Substitutions in a nanobody against dihydrofolate reductase

The target is bacterial dihydrofolate reductase: MIISLIAALAVDRVIGMENAMPWHLSADLAWFKRNTLDKPVIMGRRTFESIGKPLPGRHNIVLSSHPGVNDDVTWVSTPAQALAAAGAVAEVMVIGGGKVYETFLPQAGRLYLTHIDAEVDGDTWFPDYEPDEWQSTFSAFHDADEKNTHSYCFEVLERRG

The starting nanobody, numbered sequentially rather than by an antibody scheme: QVQLVESGGGMVQPGGSLRLSCAASGFTSGSIKDSWVRRAPGKGPEWVSSIIGEGGITLYADSVKGRFTISRDNAKNTLYLQMNSLKPEDTALYYCAKLSVDDKDLTYDWGQGTQVTVSS

Modelled complex:
């Protein structure tokens, strides 16, 4: 099983509050959907609350010390429990927020990053990953357009060795 | 599927005010984020403002802070943008956009836009 992180990053790896990002990117939504559908997703409580509903077509696993009441997601209190709940799958997707990214980055084998050309005043960052530990295996730049308020670059990174 | 229709655009002198509306129909649940985005002539899209979640947390681009106010009437499924102290650089086509969750997946939906022209 590979542990993958998927995130949208402003300049300087700012990820902000999940429900407060100052952009609107149809292409990033499509990228997120394409890379998470039919896979277990692990998220923190605040990320789940910002979405407001379970993501369809995915096993939703919410990491929180105080489980909620939504019966359509799996509530877990530790990272080990989150991975156990994902079960025997090829890939599990960590979708945020910042604390959850920090928790899983040491074990992650793959990063799906969207680099967005936006200056955002934020207090949360995607964890600083060592460039020498990761190899970029996919990169695609796109300008802003009718449905995307900023230019962005999709990148997939695989952990070396 | 959500359908979004903007209204309330028009021509106004600098310093004037307009109120934009965006009526949503179709699916009525799962709204994560409602936004106003504008496109000035010959320019790319510019995010203007968003209202987020049940609590109605609001965000504004620096260029409009203190002049524009986003609000939402959930009973009417209508998003508003009150625009005060309008400047010529606010001239643009204004779109509403909605990020939501329906029974099939996350969706982005966009309106057709309403024109705002600020000229003396």
């Amino acid at each position: 099983m590979i542990i993958s992180l998927i995130a949208a990053l402003a300049v300087d790896r700012v990820i902000g509050m999940e429900n407060a990002m100052p952009w609107h990117l149809s292409a990033d939504l499509a990228w997120f959907k394409r890379n998470t559908l039919d896979k277990p997703v692990i998220m923190g409580r605040r990320t789940f609350e910002s979405i407001g509903k379970p993501l369809p077509g995915r096993h939703n696993i919410v990491l929180s010390s105080h489980p909620g009441v939504n019966d359509d997601v799996t509530w877990v209190s530790t990272p080990a429990q989150a991975l156990a709940a994902a079960g025997a799958v090829a890939e599990v997707m960590v979708i945020g927020g910042g604390k959850v990214y920090e928790t899983f980055l040491p074990q992650a084998g793959r990063l799906y990053l969207t680099h967005i050309d936006a200056e955002v005043d934020g207090d949360t960052w995607f964890p600083d990953y060592e460039p020498d530990e990761w190899q970029s295996t996919f990169s695609a730049f796109h300008d802003a357009d009718e449905k995307n308020t900023h230019s962005y670059c999709f990148e997939v990174l695989e952990r070396r060795g | 599927q959500v359908q979004l229709v903007e209204s309330g655009g028009g021509m106004v002198q600098p310093g004037g005010s307009l109120r934009l509306s965006c009526a949503a129909s179709g699916f009525t649940s799962g709204s994560i984020k409602d936004s106003w985005v504008r496109r000035a002539p010959g320019k790319g899209p510019e995010w203007v403002s968003s209202i987020i979640g049940e609590g109605g947390i609001t965000l504004y681009a620096d260029s409009v802070k203190g002049r524009f106010t986003i609000s939402r009437d959930n009973a009417k499924n209508t998003l508003y943008l009150q625009m005060n102290s309008l400047k010529p650089e606010d001239t643009a086509l204004y779109y509403c956009a909605k990020l939501s969750v329906d029974d099939k997946d996350l969706t982005y939906d966009w309106g057709q836009g309403t024109q705002v022209t600020v000229s003396s």

All structures and outcomes here are computed predictions, not experimental measurements.

The binder's Asp102, in CDR3, only grazes target Pro56. Is D102I predicted to be beneficial, detrimental or neutral? Strongly detrimental, so the starting design remains the running best. The variant cannot be placed reliably on the target, a change that so faint a contact does not explain.

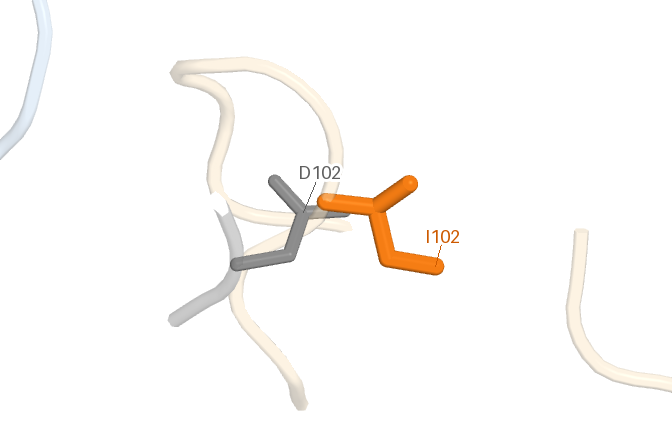
D102I, with the old side chain gray and the new one orange; target residues, blue in other close-ups, are too distant to be drawn. Each close-up shows one of several predicted models, with close polar atoms joined by dashes; the text follows the consensus of the predictions, so the two can differ.

In CDR1, the binder's Ser29 hydrogen-bonds to target Lys53. Should the S29G variant be considered a downgrade from the running best? No, it is modelled as a lateral move and is not kept. Glycine makes no stable contact, and binder Ile52 loses target Ala20, while binder Lys33 and Tyr108 gain hydrogen bonds to target Glu18. These gains may offset the losses.

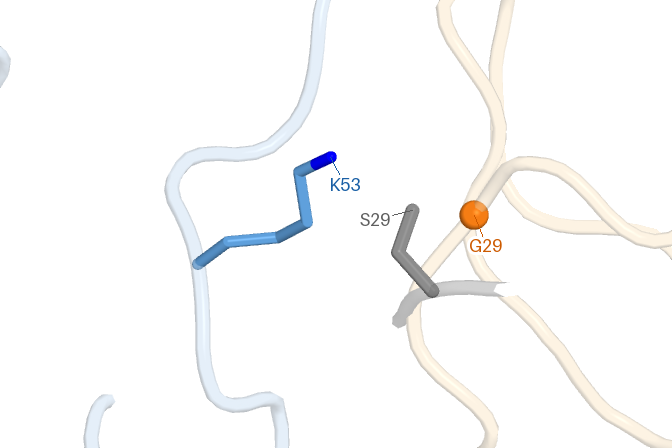
S29G beside target Lys53.

The binder's Val101, in CDR3, rests against target Lys53 and Pro56. Does V101Q improve predicted binding? No, it is roughly neutral, and valine stays. Glutamine hydrogen-bonds to the backbone of target Pro54 in place of the old packing, while binder Trp47 and Leu106 lose target Thr149 and Phe32, respectively. The new bond may just repay the lost packing.

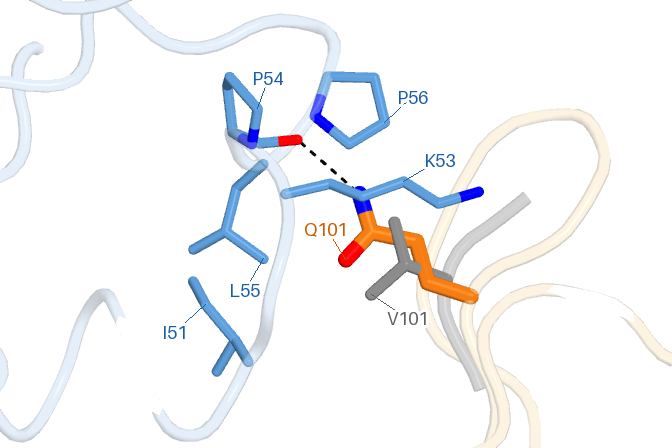
V101Q with target Lys53, Pro54, Leu55 and Pro56.

Nearby in CDR3, the binder's Asp103 makes only marginal contact with target Pro56. Is the D103G variant expected to be a poorer binder than the running best? Yes, and it is dropped. Glycine holds no lasting contact, and target Lys53 loses its packing with binder Val101, though it gains a hydrogen bond to the backbone of binder Ser29. Glycine may make the loop too flexible.

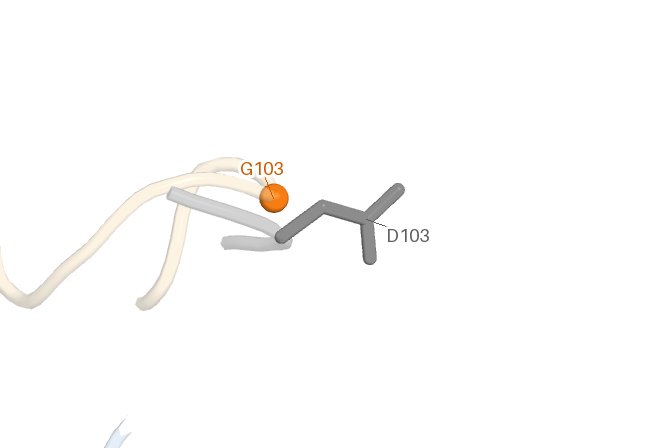
D103G, with no target residue near enough to draw.

Consider K33I in CDR1, where the binder's lysine hydrogen-bonds to the backbone of target Met21 and Trp23. Does it raise, lower or preserve predicted binding? It lowers it, so lysine stays. Isoleucine merely brushes Met21, although binder Leu59 picks up target Met17 and Pro22. The likely cost is that a hydrocarbon side chain cannot donate hydrogen bonds to this loop's carbonyls.

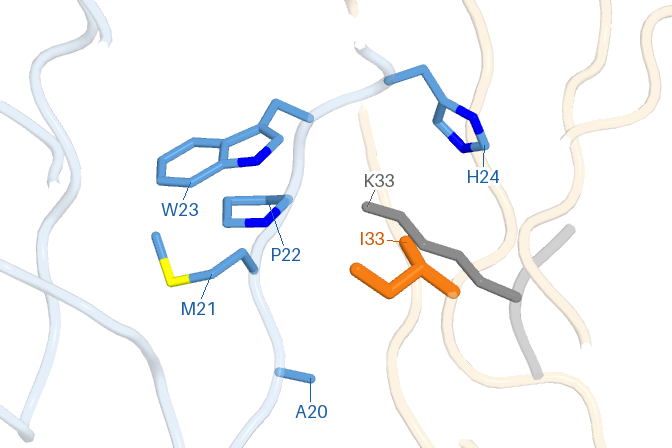
K33I beside the target stretch from Ala20 to His24.

The binder's Tyr108, in CDR3, lies against target His24, Leu25, Ser26 and Leu29. Is the computed effect of Y108R beneficial, detrimental or neutral? Detrimental by a wide margin, and the variant is discarded. No dependable bound arrangement emerges. A flexible, charged side chain is probably a poor replacement for a flat ring on this partly nonpolar patch.

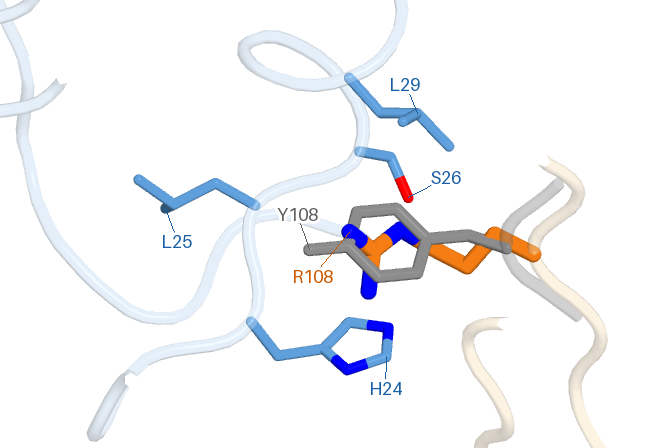
Y108R with target His24, Leu25, Ser26 and Leu29.

The binder's Ser35, in CDR1, just reaches target His24. Does the S35R variant count as a predicted downgrade? Yes, a large one, and serine stays. With no trustworthy placement of the variant, there are no new contacts to read. Arginine may be too bulky here, or its charge unwelcome.

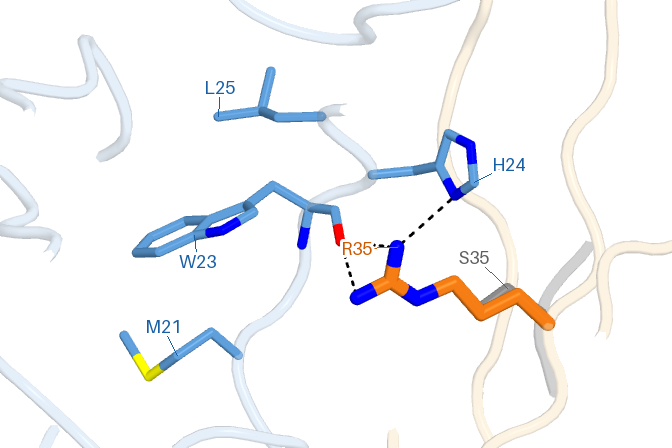
S35R with target Met21, Trp23, His24 and Leu25.

Also in CDR1, the binder's Gly30 skims target Lys53. Does G30A improve modelled binding? No, it makes little difference and is not carried forward. The added methyl group settles against Lys53, but such a small contact with a flexible side chain is probably worth little.

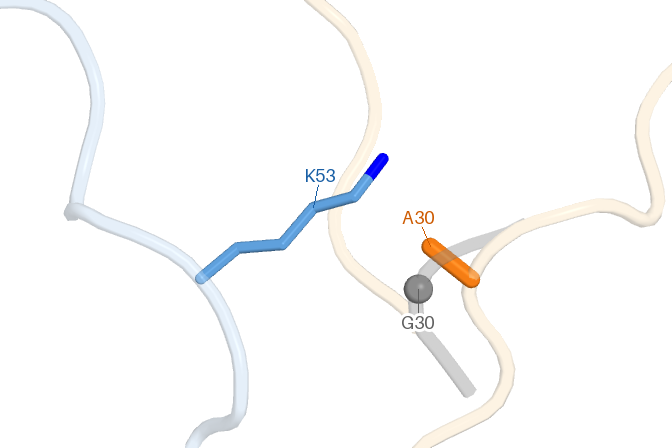
G30A beside target Lys53.

Y108F removes the hydroxyl from the binder's CDR3 ring that meets target His24, Leu25, Ser26 and Leu29. Is this variant a poorer binder than the running best? No, it is predicted to be equivalent, and tyrosine is retained. Phenylalanine keeps these contacts except Leu25, and binder Leu106 gains packing against the target's Lys33. Taken with the arginine result, this suggests that the ring matters more than the hydroxyl.

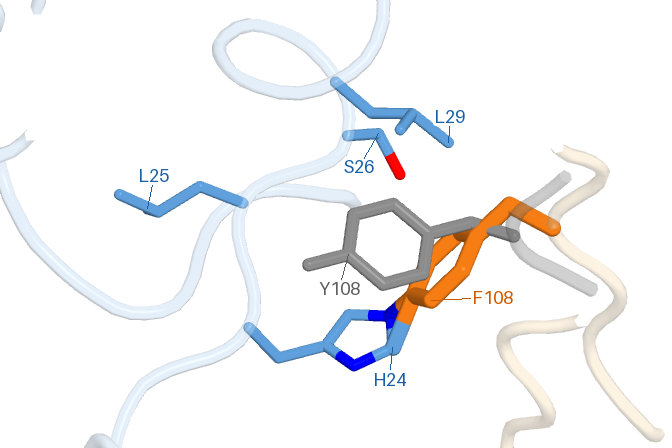
Y108F with target His24, Leu25, Ser26 and Leu29.

Consider V101I, which adds a carbon to the binder's CDR3 valine lying against target Lys53 and Pro56. Does it raise, lower or preserve predicted binding? It raises it greatly, and this variant becomes the running best. Isoleucine keeps both contacts and also reaches target Leu55. Elsewhere, binder Asp103 forms a salt bridge with target Lys53, and binder Pro45 meets target Ala144. The extra carbon probably fills a nonpolar gap and helps seat CDR3.

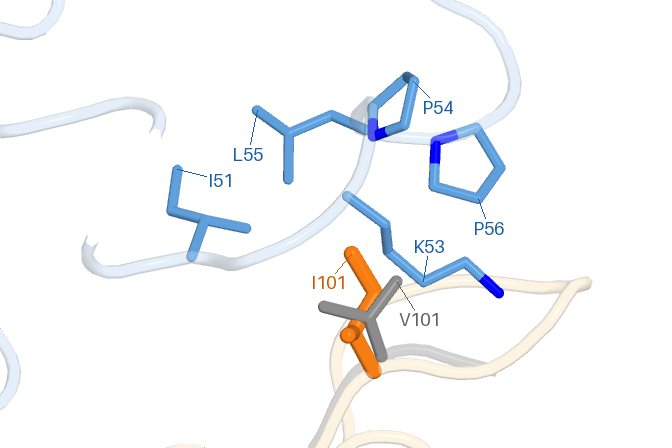
V101I with target Ile51, Lys53, Leu55 and Pro56.

The binder's Ile101 now spans target Lys53, Leu55 and Pro56. Which describes the predicted effect of I101L: beneficial, detrimental or neutral? Detrimental, so isoleucine stays. Leucine holds on to Lys53 and Pro56 but loses Leu55. Because the two side chains are isomers, the position of the branch seems to matter as well as size.

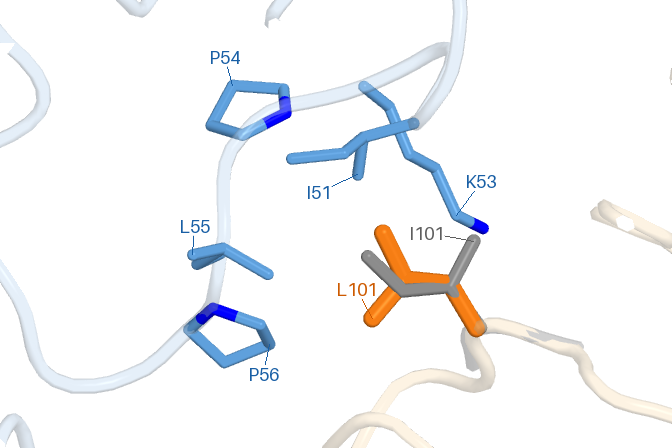
I101L with target Ile51, Lys53, Leu55 and Pro56.

In CDR2 of the running best, Ile52 sits against target Asn19. Should the I52Q variant be regarded as a downgrade? No, the prediction is essentially a sideways step, and it is not adopted. Glutamine still touches Asn19, and binder Leu99 gains contact with target Glu18. Polarity alone appears to add little here.

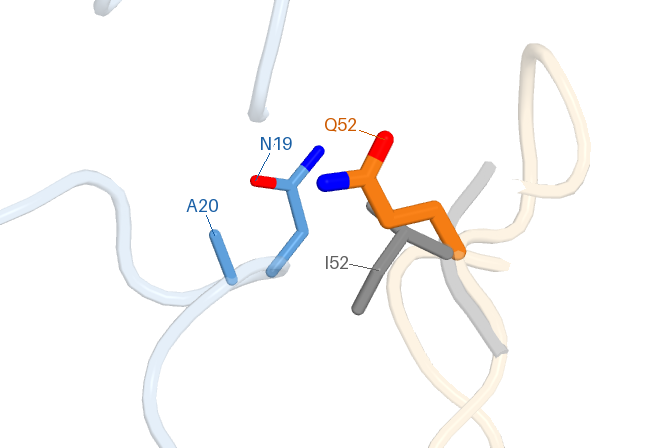
I52Q with target Asn19 and Ala20.

I52N puts a shorter amide in place of the same binder isoleucine against target Asn19. Does it improve predicted binding? Yes, and it joins V101I in the running best. Asparagine keeps the Asn19 contact, and the gains lie elsewhere: binder Lys33 forms a salt bridge with target Glu18, while binder Ile57 and Leu59 meet target Ala20 and Met21, respectively. A compact polar residue may let its neighbours settle closer to this target loop.

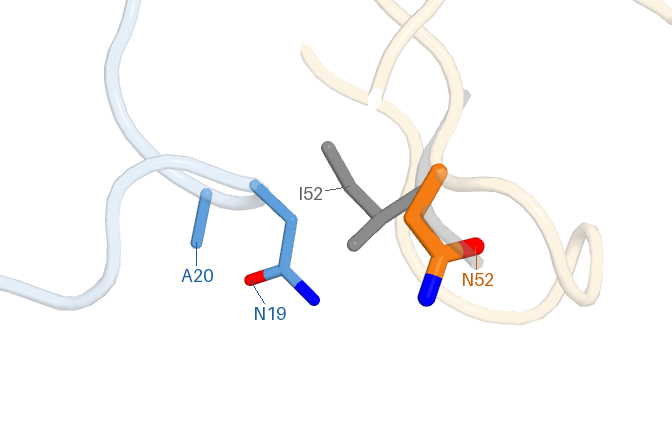
I52N with target Asn19 and Ala20.

In the running best, Ser35 of CDR1 now both touches and hydrogen-bonds to target His24. Is the S35K variant predicted to be a poorer binder? Yes, much poorer, and it is rejected. Lysine keeps those interactions and adds a hydrogen bond to the backbone of target Trp23, while other binder residues gain contacts with target Lys53 and Glu146. However, binder Lys33 loses its salt bridge to target Glu18 and its hydrogen bond to Met21, and binder Ile32 loses target Asn19. A long cationic side chain here probably displaces more valuable interactions, which would also fit the arginine result.

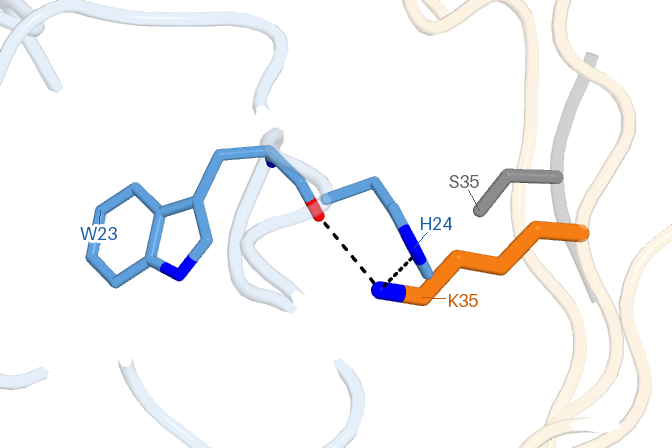
S35K with target Trp23 and His24.

Consider I101D, at the binder's CDR3 contact with target Lys53, Leu55 and Pro56. Does it raise, lower or preserve computed binding? It lowers it sharply, and isoleucine stays. Aspartate touches Lys53 and hydrogen-bonds to its backbone but gives up Leu55 and Pro56, and binder Leu106 loses target Phe32. A short, charged group apparently cannot replace the nonpolar packing, even beside a lysine.

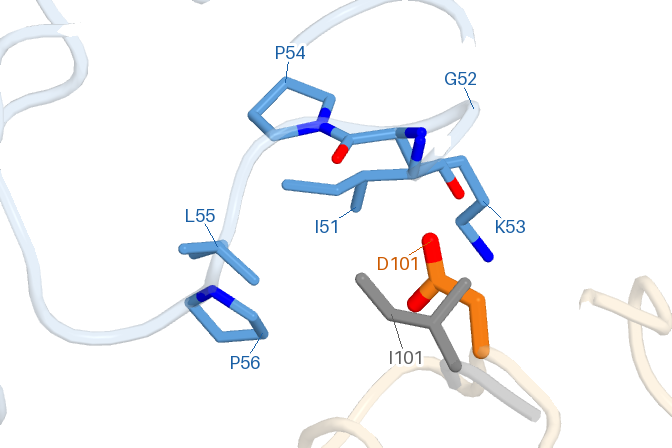
I101D beside the target stretch from Ile51 to Pro56.

The binder's Asn52, in CDR2, rests on target Asn19. Is N52S expected to be beneficial, detrimental or neutral? About neutral, so asparagine remains. Serine makes the same contact, which suggests that the position suits a short polar side chain without needing an amide.

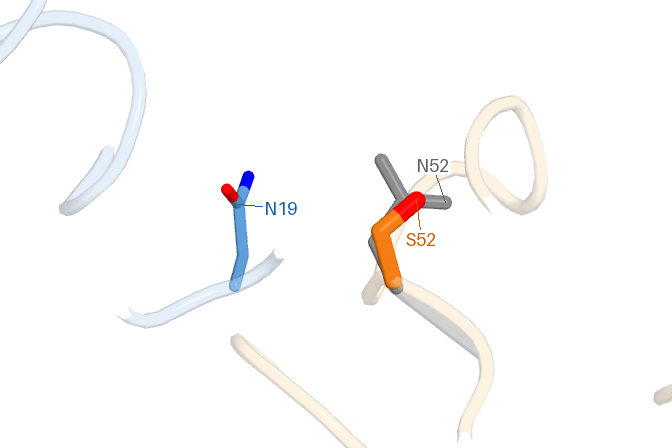
N52S beside target Asn19.

The overall best design carries I52N/V101I and is predicted to bind far better than the start, with a confidently modelled interface: QVQLVESGGGMVQPGGSLRLSCAASGFTSGSIKDSWVRRAPGKGPEWVSSINGEGGITLYADSVKGRFTISRDNAKNTLYLQMNSLKPEDTALYYCAKLSIDDKDLTYDWGQGTQVTVSS

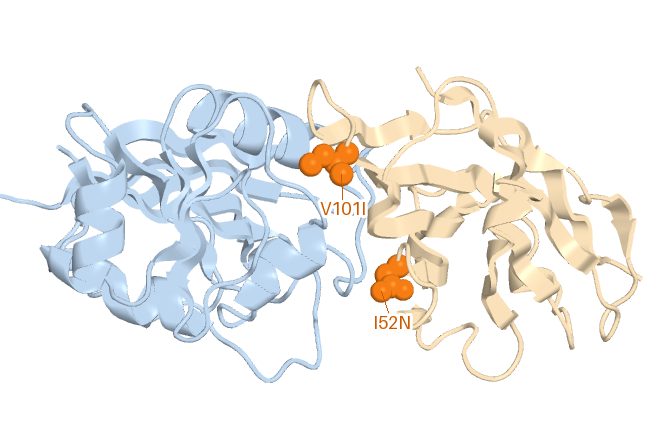
The final complex, with the target pale blue, the binder pale orange, and the substituted Asn52 and Ile101 side chains as orange spheres.

Against this target, the predictions favor a CDR3 with well-fitted nonpolar side chains. Isoleucine is the best residue tried at binder position 101, covering target Lys53, Leu55 and Pro56, and either tyrosine or phenylalanine at 108 suits target His24, Ser26 and Leu29. In the final model, binder Leu106 adds packing against target Leu29, Phe32 and Leu55, binder Asp105 pairs with target Arg58, and framework Val37, Pro45, Trp47 and Trp110 extend the interface, though none of these is tested by substitution.

Along the target loop from Glu18 to His24, the predictions favor polar binder residues: lysine at 33 for backbone hydrogen bonds and a salt bridge, a small serine at 35, and asparagine or serine at 52. Binder positions 29 and 30 tolerate the small changes tried. The predictions argue against long cationic side chains at 35, arginine at 108, isoleucine at 33, and leucine or aspartate at 101. They also disfavor D102I and D103G, a reminder that a residue making little contact is not necessarily free to change.